# Exploring a minibinder interface on a DNA ligase D phosphoesterase domain

The surface covered by this binder was a patchwork of strands and loops, with greasy patches bordered by lysines and a stretch rich in glycine and alanine. It belonged to a DNA ligase D 3'-phosphoesterase domain-containing protein, and the binder was a three-helix miniprotein of 68 residues.

Target sequence: MPASPLEEYNRKRDFNKTAEPSGTKSPPSANPVFVVQKHLASHLHYDFRLEIDGVLKSWAVPKGPSASPKEKRLAVATEDHPMQYASFEGVIPAGEYGAGKVIVWDRGTFQNLKDGKTLEESYSTGHLVINLQGEKLKGGYSLLRTKMGWLMVKMEDEFARPLSDILNEQPASVISGRLVEEI

Starting binder sequence: MTTLEKTIKEFGFTLEDAKLWDEAVDIQFKLLDDAEEAGIDPNDVSDEDEAKFMNAEAQLLKLIRGER

The two are predicted to dock like this:
Amino acid sequence: MPASPLEEYNRKRDFNKTAEPSGTKSPPSANPVFVVQKHLASHLHYDFRLEIDGVLKSWAVPKGPSASPKEKRLAVATEDHPMQYASFEGVIPAGEYGAGKVIVWDRGTFQNLKDGKTLEESYSTGHLVINLQGEKLKGGYSLLRTKMGWLMVKMEDEFARPLSDILNEQPASVISGRLVEEI
Amino acid sequence: MTTLEKTIKEFGFTLEDAKLWDEAVDIQFKLLDDAEEAGIDPNDVSDEDEAKFMNAEAQLLKLIRGER
Repeated sequence: MPASPLEEYNRKRDFNKTAEPSGTKSPPSANPVFVVQKHLASHLHYDFRLEIDGVLKSWAVPKGPSASPKEKRLAVATEDHPMQYASFEGVIPAGEYGAGKVIVWDRGTFQNLKDGKTLEESYSTGHLVINLQGEKLKGGYSLLRTKMGWLMVKMEDEFARPLSDILNEQPASVISGRLVEEI
Repeated sequence: MTTLEKTIKEFGFTLEDAKLWDEAVDIQFKLLDDAEEAGIDPNDVSDEDEAKFMNAEAQLLKLIRGER
């Protein structure tokens, strides 16, 4: 097991070959951020990341996040990422860990909605309830760890869009306006 | 050639990698759907179903990480 939250991130990467930032833990933030990165690799997937205790807690979401409360999305926990990664766009070269093309599909701040539990406690116990204030994703989301992995679910609120196909409707980077294919 | 096919070739992936991804995701969703149809909470699934789910997740992690 890694001795620190970013040891695995740093171990898996050769910073002489990748443009990805090296990793150090950041101070706590009053306005925690989330990011969704779109990753075109052997299969298209999305990476959902939440700032908790100075790092980006990270999940791969094979089908991407949804604005529909009727959809459960698998979220595969991956290694923590440094806060500096939240704005990363670019190409990770062939042969490197995570090879492919990456854009920032959405970003924003978020708030803890869970009464009586910190974000750190909610992550540790496997039940995060949060309000996203993204450019694309808005409103309540739940992440729940189960025997069948983490599930990411849109909550019923005014931002719920049961008929939405937001991934196809809004495919481009919120930073550059580019499609991942264009990187 | 499609954008995905070009990406697979450019980064040294294989079409088998893409197929394995689809298969792993399909296994995981079928297990979730079967549990829901049976009224079983995901935390109450059998040890056998949990193991099948976790094997599929391990395959996805290998593919995400580029491990072959």

Each trial applied one or more script-chosen substitutions to the running best, initially the starting binder, and was compared with it. All structures and binding effects here were computed, and only experiments could confirm them.

## Trial 1: L32T

In the binder's second helix, L32 rested against target L74, M148 and L151. Replacing it with threonine gave a predicted loss. T32 only grazed L74 and M148, suggesting that a short, partly polar side chain could not cover this hydrophobic patch.

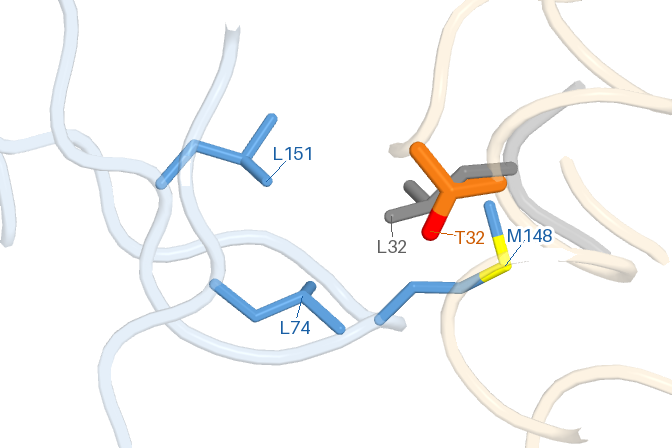
L32T beside target L74, M148 and L151, with the old side chain in gray, the new one in orange and target residues in blue. These views use one predicted model apiece and draw its polar contacts as dashes; the text counts only contacts that most of the models share.

## Trial 2: T7L, V45Q and M54L

These substitutions were spread across the binder. T7 in the first helix touched target L40 and A41, loop residue V45 touched target K147 and M148, and M54 in the third helix also met M148.

Together they were predicted to be harmful. L7 kept only L40, Q45 kept only M148, and L54 had no stable partner. Packing thinned at all three sites, so no single substitution could be blamed.

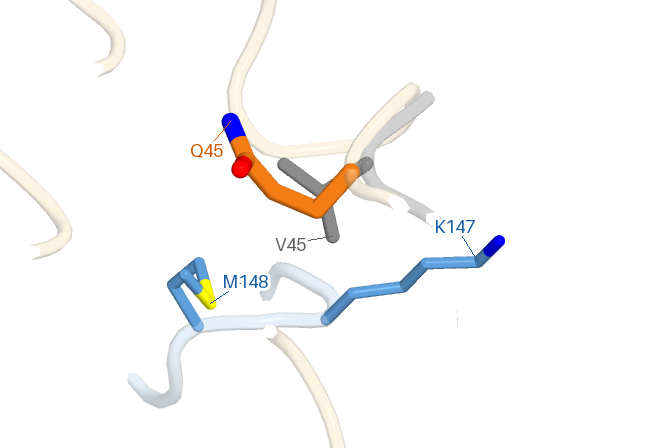
V45Q with target K147 and M148.

## Trial 3: E50I

Binder E50, in the third helix, lay against target K147. Isoleucine left predicted binding about the same and was not kept. I50 still touched K147, hinting that this contact did not need a negative charge. Elsewhere, binder E36 gained a salt bridge to target K72, while binder V45 and M54 lost some packing.

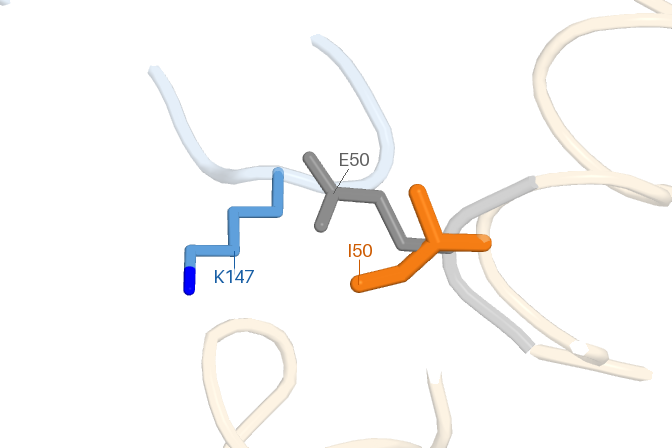
E50I next to target K147.

## Trial 4: P42Y

P42, in the loop between the binder's second and third helices, touched only target T146. Tyrosine brought a predicted gain, and this design became the running best.

Y42 kept T146 and also reached target K72, M148 and L151. Binder L32 gave up its contact with L151, and binder E36 paired with K72. The large ring probably covered hydrophobic surface that proline could not reach.

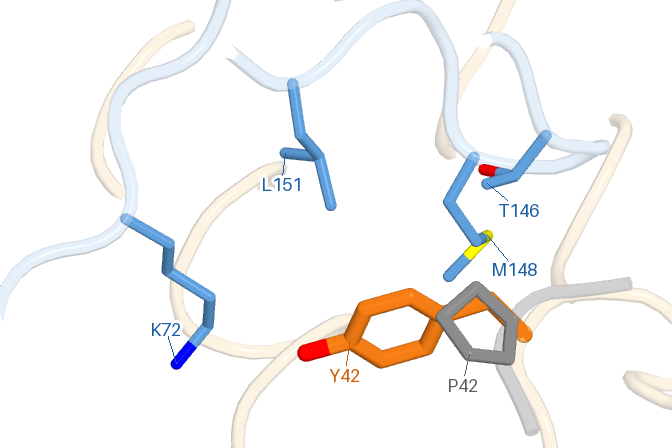
P42Y among target K72, T146, M148 and L151.

## Trial 5: F53V

From the binder's third helix, F53 pressed on target L74, M148 and G149. Shrinking it to valine was predicted to be harmful. V53 reached only M148, and binder L32 traded target L74 for L151. The aromatic ring was likely needed to span the patch.

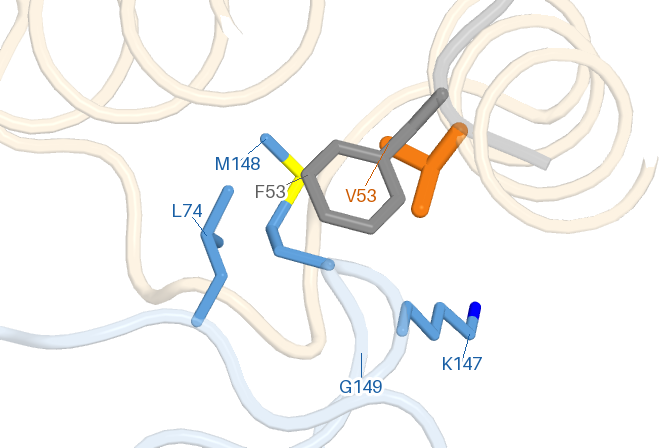
F53V with target L74, K147, M148 and G149.

## Trial 6: T7L, I8T and V45W

In the binder's first helix, T7 met target L40 and A41, while I8 just brushed target S42. Binder V45 lay on target K147 and M148.

The combination produced a large predicted loss. The binder could no longer be placed on the target with confidence, leaving no reliable contacts to explain the result or single out a substitution.

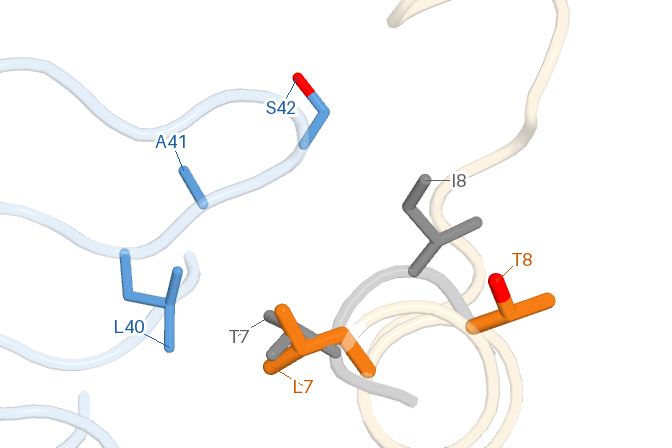
T7L and I8T near target L40, A41 and S42.

## Trial 7: F11Y

F11, in the binder's first helix, nestled among target V91, P93, A94, A99, G100 and K101. Adding a hydroxyl to its ring led to a predicted loss. Y11 no longer touched V91 or K101, and the salt bridge from binder E10 to K101 disappeared. This largely nonpolar niche seemed to accommodate the polar tip poorly.

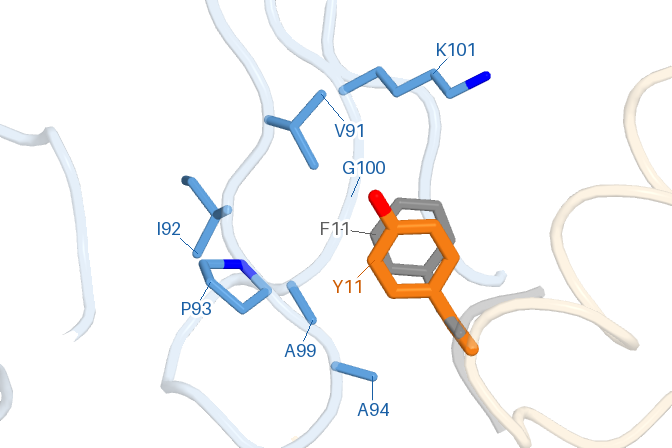
F11Y with target V91, P93, A94, A99, G100 and K101.

## Trial 8: F11T

Next, the same binder phenylalanine, with its contacts between target V91 and K101, became threonine. This was predicted to be very harmful. T11 made only glancing contact with target A94, G95, A99 and G100, and binder F13 lost A99. So small a side chain probably left the niche mostly empty.

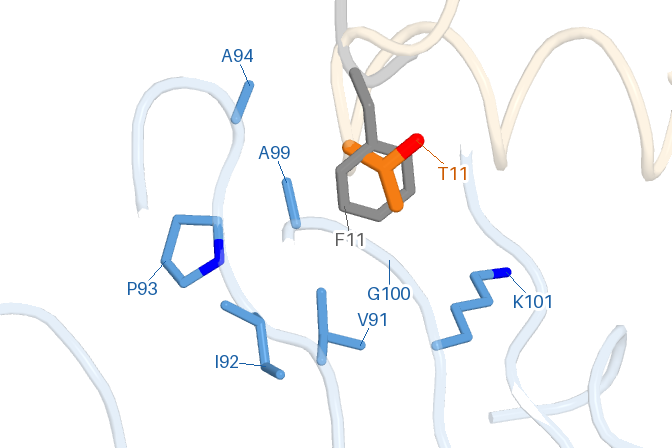
F11T with target V91, P93, A94, A99, G100 and K101.

## Trial 9: L32V

In the running best, binder L32 touched target K72, L74 and M148. The substitution to valine was a predicted loss, and only the M148 contact survived. Valine is nonpolar but shaped like threonine, so the two results together suggested that insufficient reach was the shared problem.

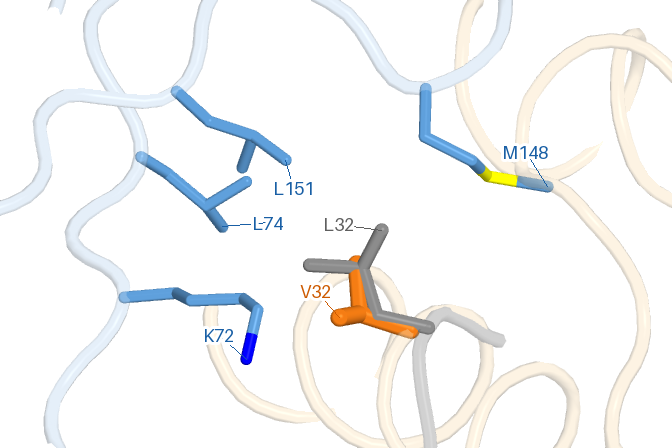
L32V beside target K72, L74, M148 and L151.

## Trial 10: F13W, D17E and L32F

F13, in the binder's first loop, sat against target A41, S42 and A99. In the second helix, D17 skimmed target S42, and L32 met target K72, L74 and M148.

Enlarging all three caused a large predicted loss. W13 exchanged A99 for target G100, E17 had no lasting contact, and F32 exchanged K72 for target L151. Hydrogen bonds around target K147 also rearranged. This trial alone could not separate the three effects.

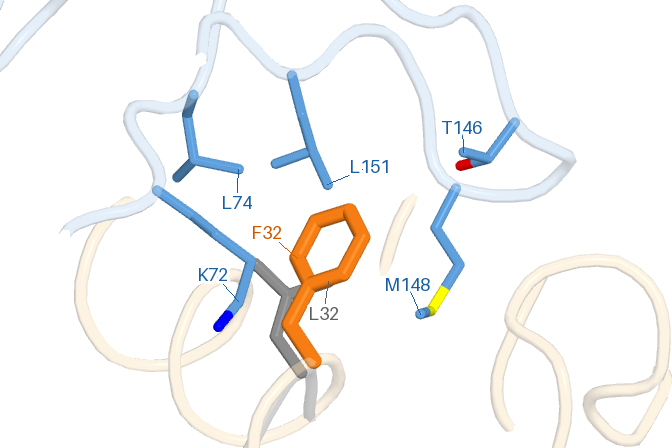
L32F, one of three substitutions, with target K72, L74, T146, M148 and L151.

## Trial 11: L32F

Here binder L32, on target K72, L74 and M148, became phenylalanine with no other change. The substitution was predicted to be harmless but offered no clear advantage, so leucine stayed.

F32 held all three contacts and added target L151, although binder N43 loosened its hold on target T146 and K147. The position apparently tolerated extra bulk. The loss in trial 10 therefore likely came from F13W, D17E or an interaction among the substitutions.

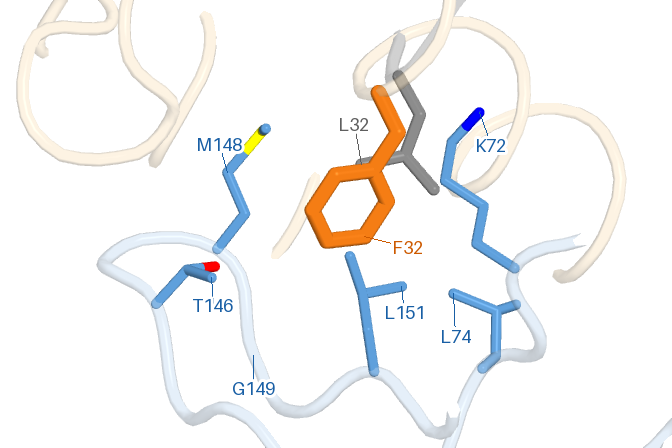
L32F with target K72, L74, T146, M148, G149 and L151.

## Trial 12: F11W

Tryptophan replaced binder F11 in the niche lined by target V91, P93, A94, A99, G100 and K101. A large predicted loss followed. W11 lost A99 and G100, perhaps because its double ring could not settle as closely. With smaller, larger and more polar replacements all faring worse, the niche appeared closely matched to phenylalanine.

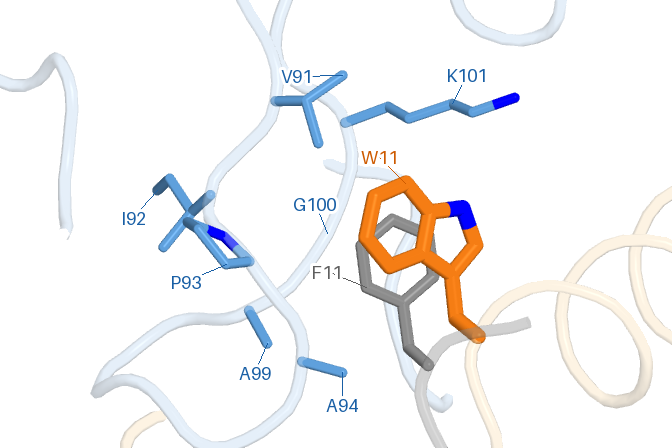
F11W with target V91, P93, A94, A99, G100 and K101.

## Trial 13: F13Y

Binder loop residue F13 contacted target A41, S42 and A99. Tyrosine was predicted to be helpful and joined Y42 in the running best.

Y13 preserved that packing and added a hydrogen bond to the backbone of A99, while binder I8 settled onto S42. The same hydroxyl that was unfavorable at binder position 11 probably paid off here because it found a partner without displacing the ring.

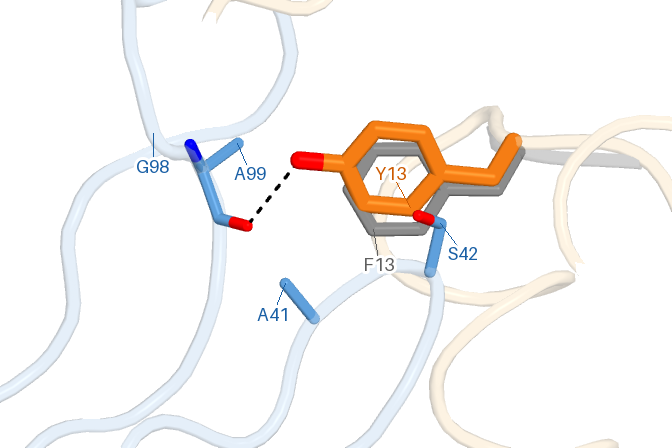
F13Y beside target A41, S42, G98 and A99.

## Trial 14: T3I

Near the start of the binder's first helix, T3 touched target E181. Isoleucine was predicted to be neutral and was not adopted. I3 touched the same glutamate, which presumably offered little reward for a greasier neighbor.

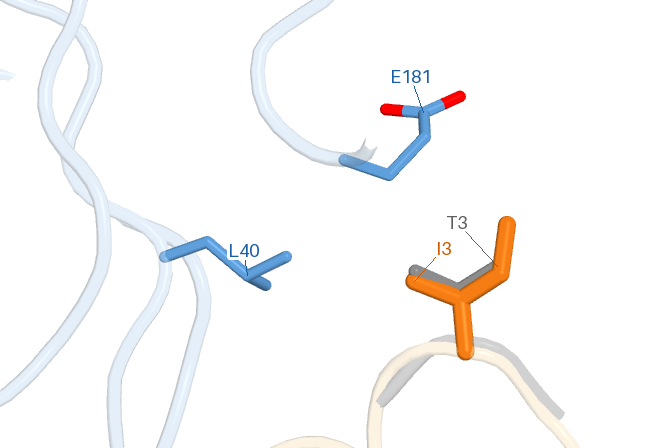
T3I near target L40 and E181.

## Trial 15: T7Y

Binder T7, resting on target L40 and A41, was changed to tyrosine. The result was a predicted loss. Y7 kept L40 and swapped A41 for target K101, while binder T3, L4 and I8 all lost contacts. The bulky ring may have nudged the first helix away from the surface.

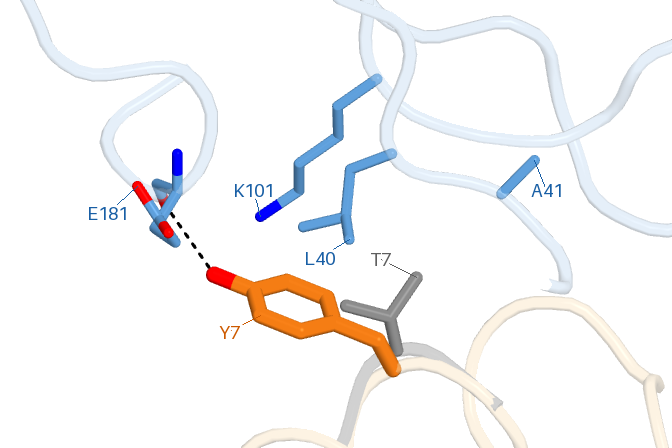
T7Y with target L40, A41, K101 and E181.

## Trial 16: T3I, N43D and E57Q

Binder T3 touched target E181, and E57 in the third helix lay on target V76. Binder loop residue N43 rested on target T146 and hydrogen bonded with target K147.

The trio delivered a predicted gain and became the running best. I3 and Q57 kept the same partners. D43 retained T146 and the bond to the K147 backbone, but lost the bond made by its own backbone. Farther away, binder R65 gained hydrogen bonds to target Y97 and G98.

Aspartate might have suited the nearby lysine, and uncharged glutamine the nonpolar valine, but neither was tested alone. Since T3I had been neutral by itself, the gain probably required at least one of them.

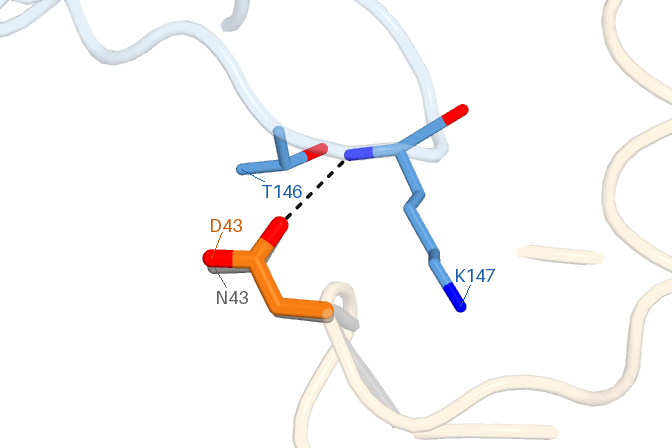
N43D beside target T146 and K147.

## Trial 17: Y13L

Binder Y13 lay against target A41, S42 and A99 and bonded to the A99 backbone. Leucine was predicted to be harmful, so tyrosine remained. L13 lost A99 entirely, and binder R65 lost its hydrogen bonds to target Y97 and G98. Tyrosine's length and hydroxyl may have helped steady that whole target loop against the binder.

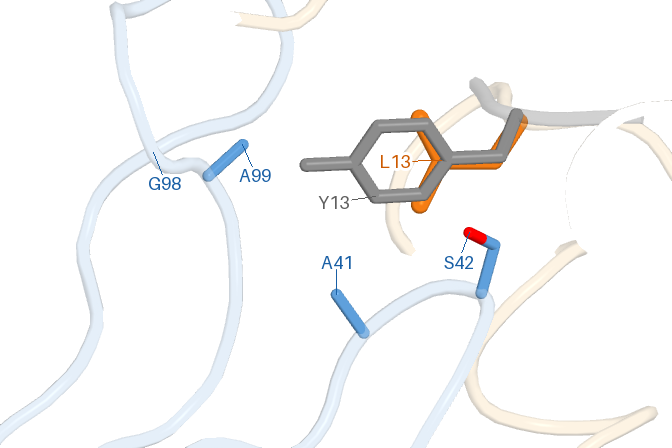
Y13L with target A41, S42, G98 and A99.

## What this target wants from a binder

The overall best design came from trial 16 and carried T3I, F13Y, P42Y, N43D and E57Q. It showed a large predicted gain over the start, with a confidently modelled interface.

Final binder sequence: MTILEKTIKEFGYTLEDAKLWDEAVDIQFKLLDDAEEAGIDYDDVSDEDEAKFMNAQAQLLKLIRGER

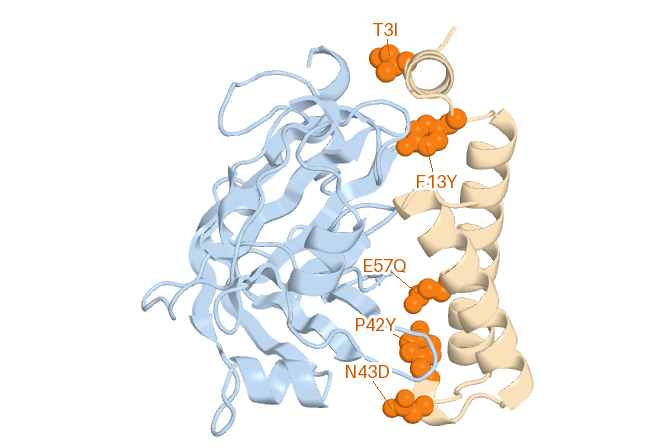
The final complex, with the target in pale blue, the binder in pale orange and side chains that differ from the start as orange spheres.

The predictions favored aromatic side chains matched to two regions. Around the target's glycine- and alanine-rich loop, they favored phenylalanine at binder position 11 for a close nonpolar fit, and tyrosine at 13 for packing plus a bond to the target backbone. On the patch formed by target L74, M148 and L151, they favored reach: tyrosine at binder position 42, phenylalanine at 53, and leucine or phenylalanine at 32.

Polar contacts framed these regions. In the final model, binder E10 paired with target K101, binder D33 and E36 with target K72, and binder R65 with target E8. Binder W21, D22 and F29 also sat in the interface, but none of these residues was varied. Binder D43 and Q57 were favored only as part of a combination, while positions 3 and 50 accepted isoleucine with little effect.

The predictions argued against short side chains at binder positions 32 and 53, a bulky ring at 7, leucine in place of Y13, and every replacement tried for F11. The favored single substitutions extended a side chain toward new partners while keeping the contacts it already had.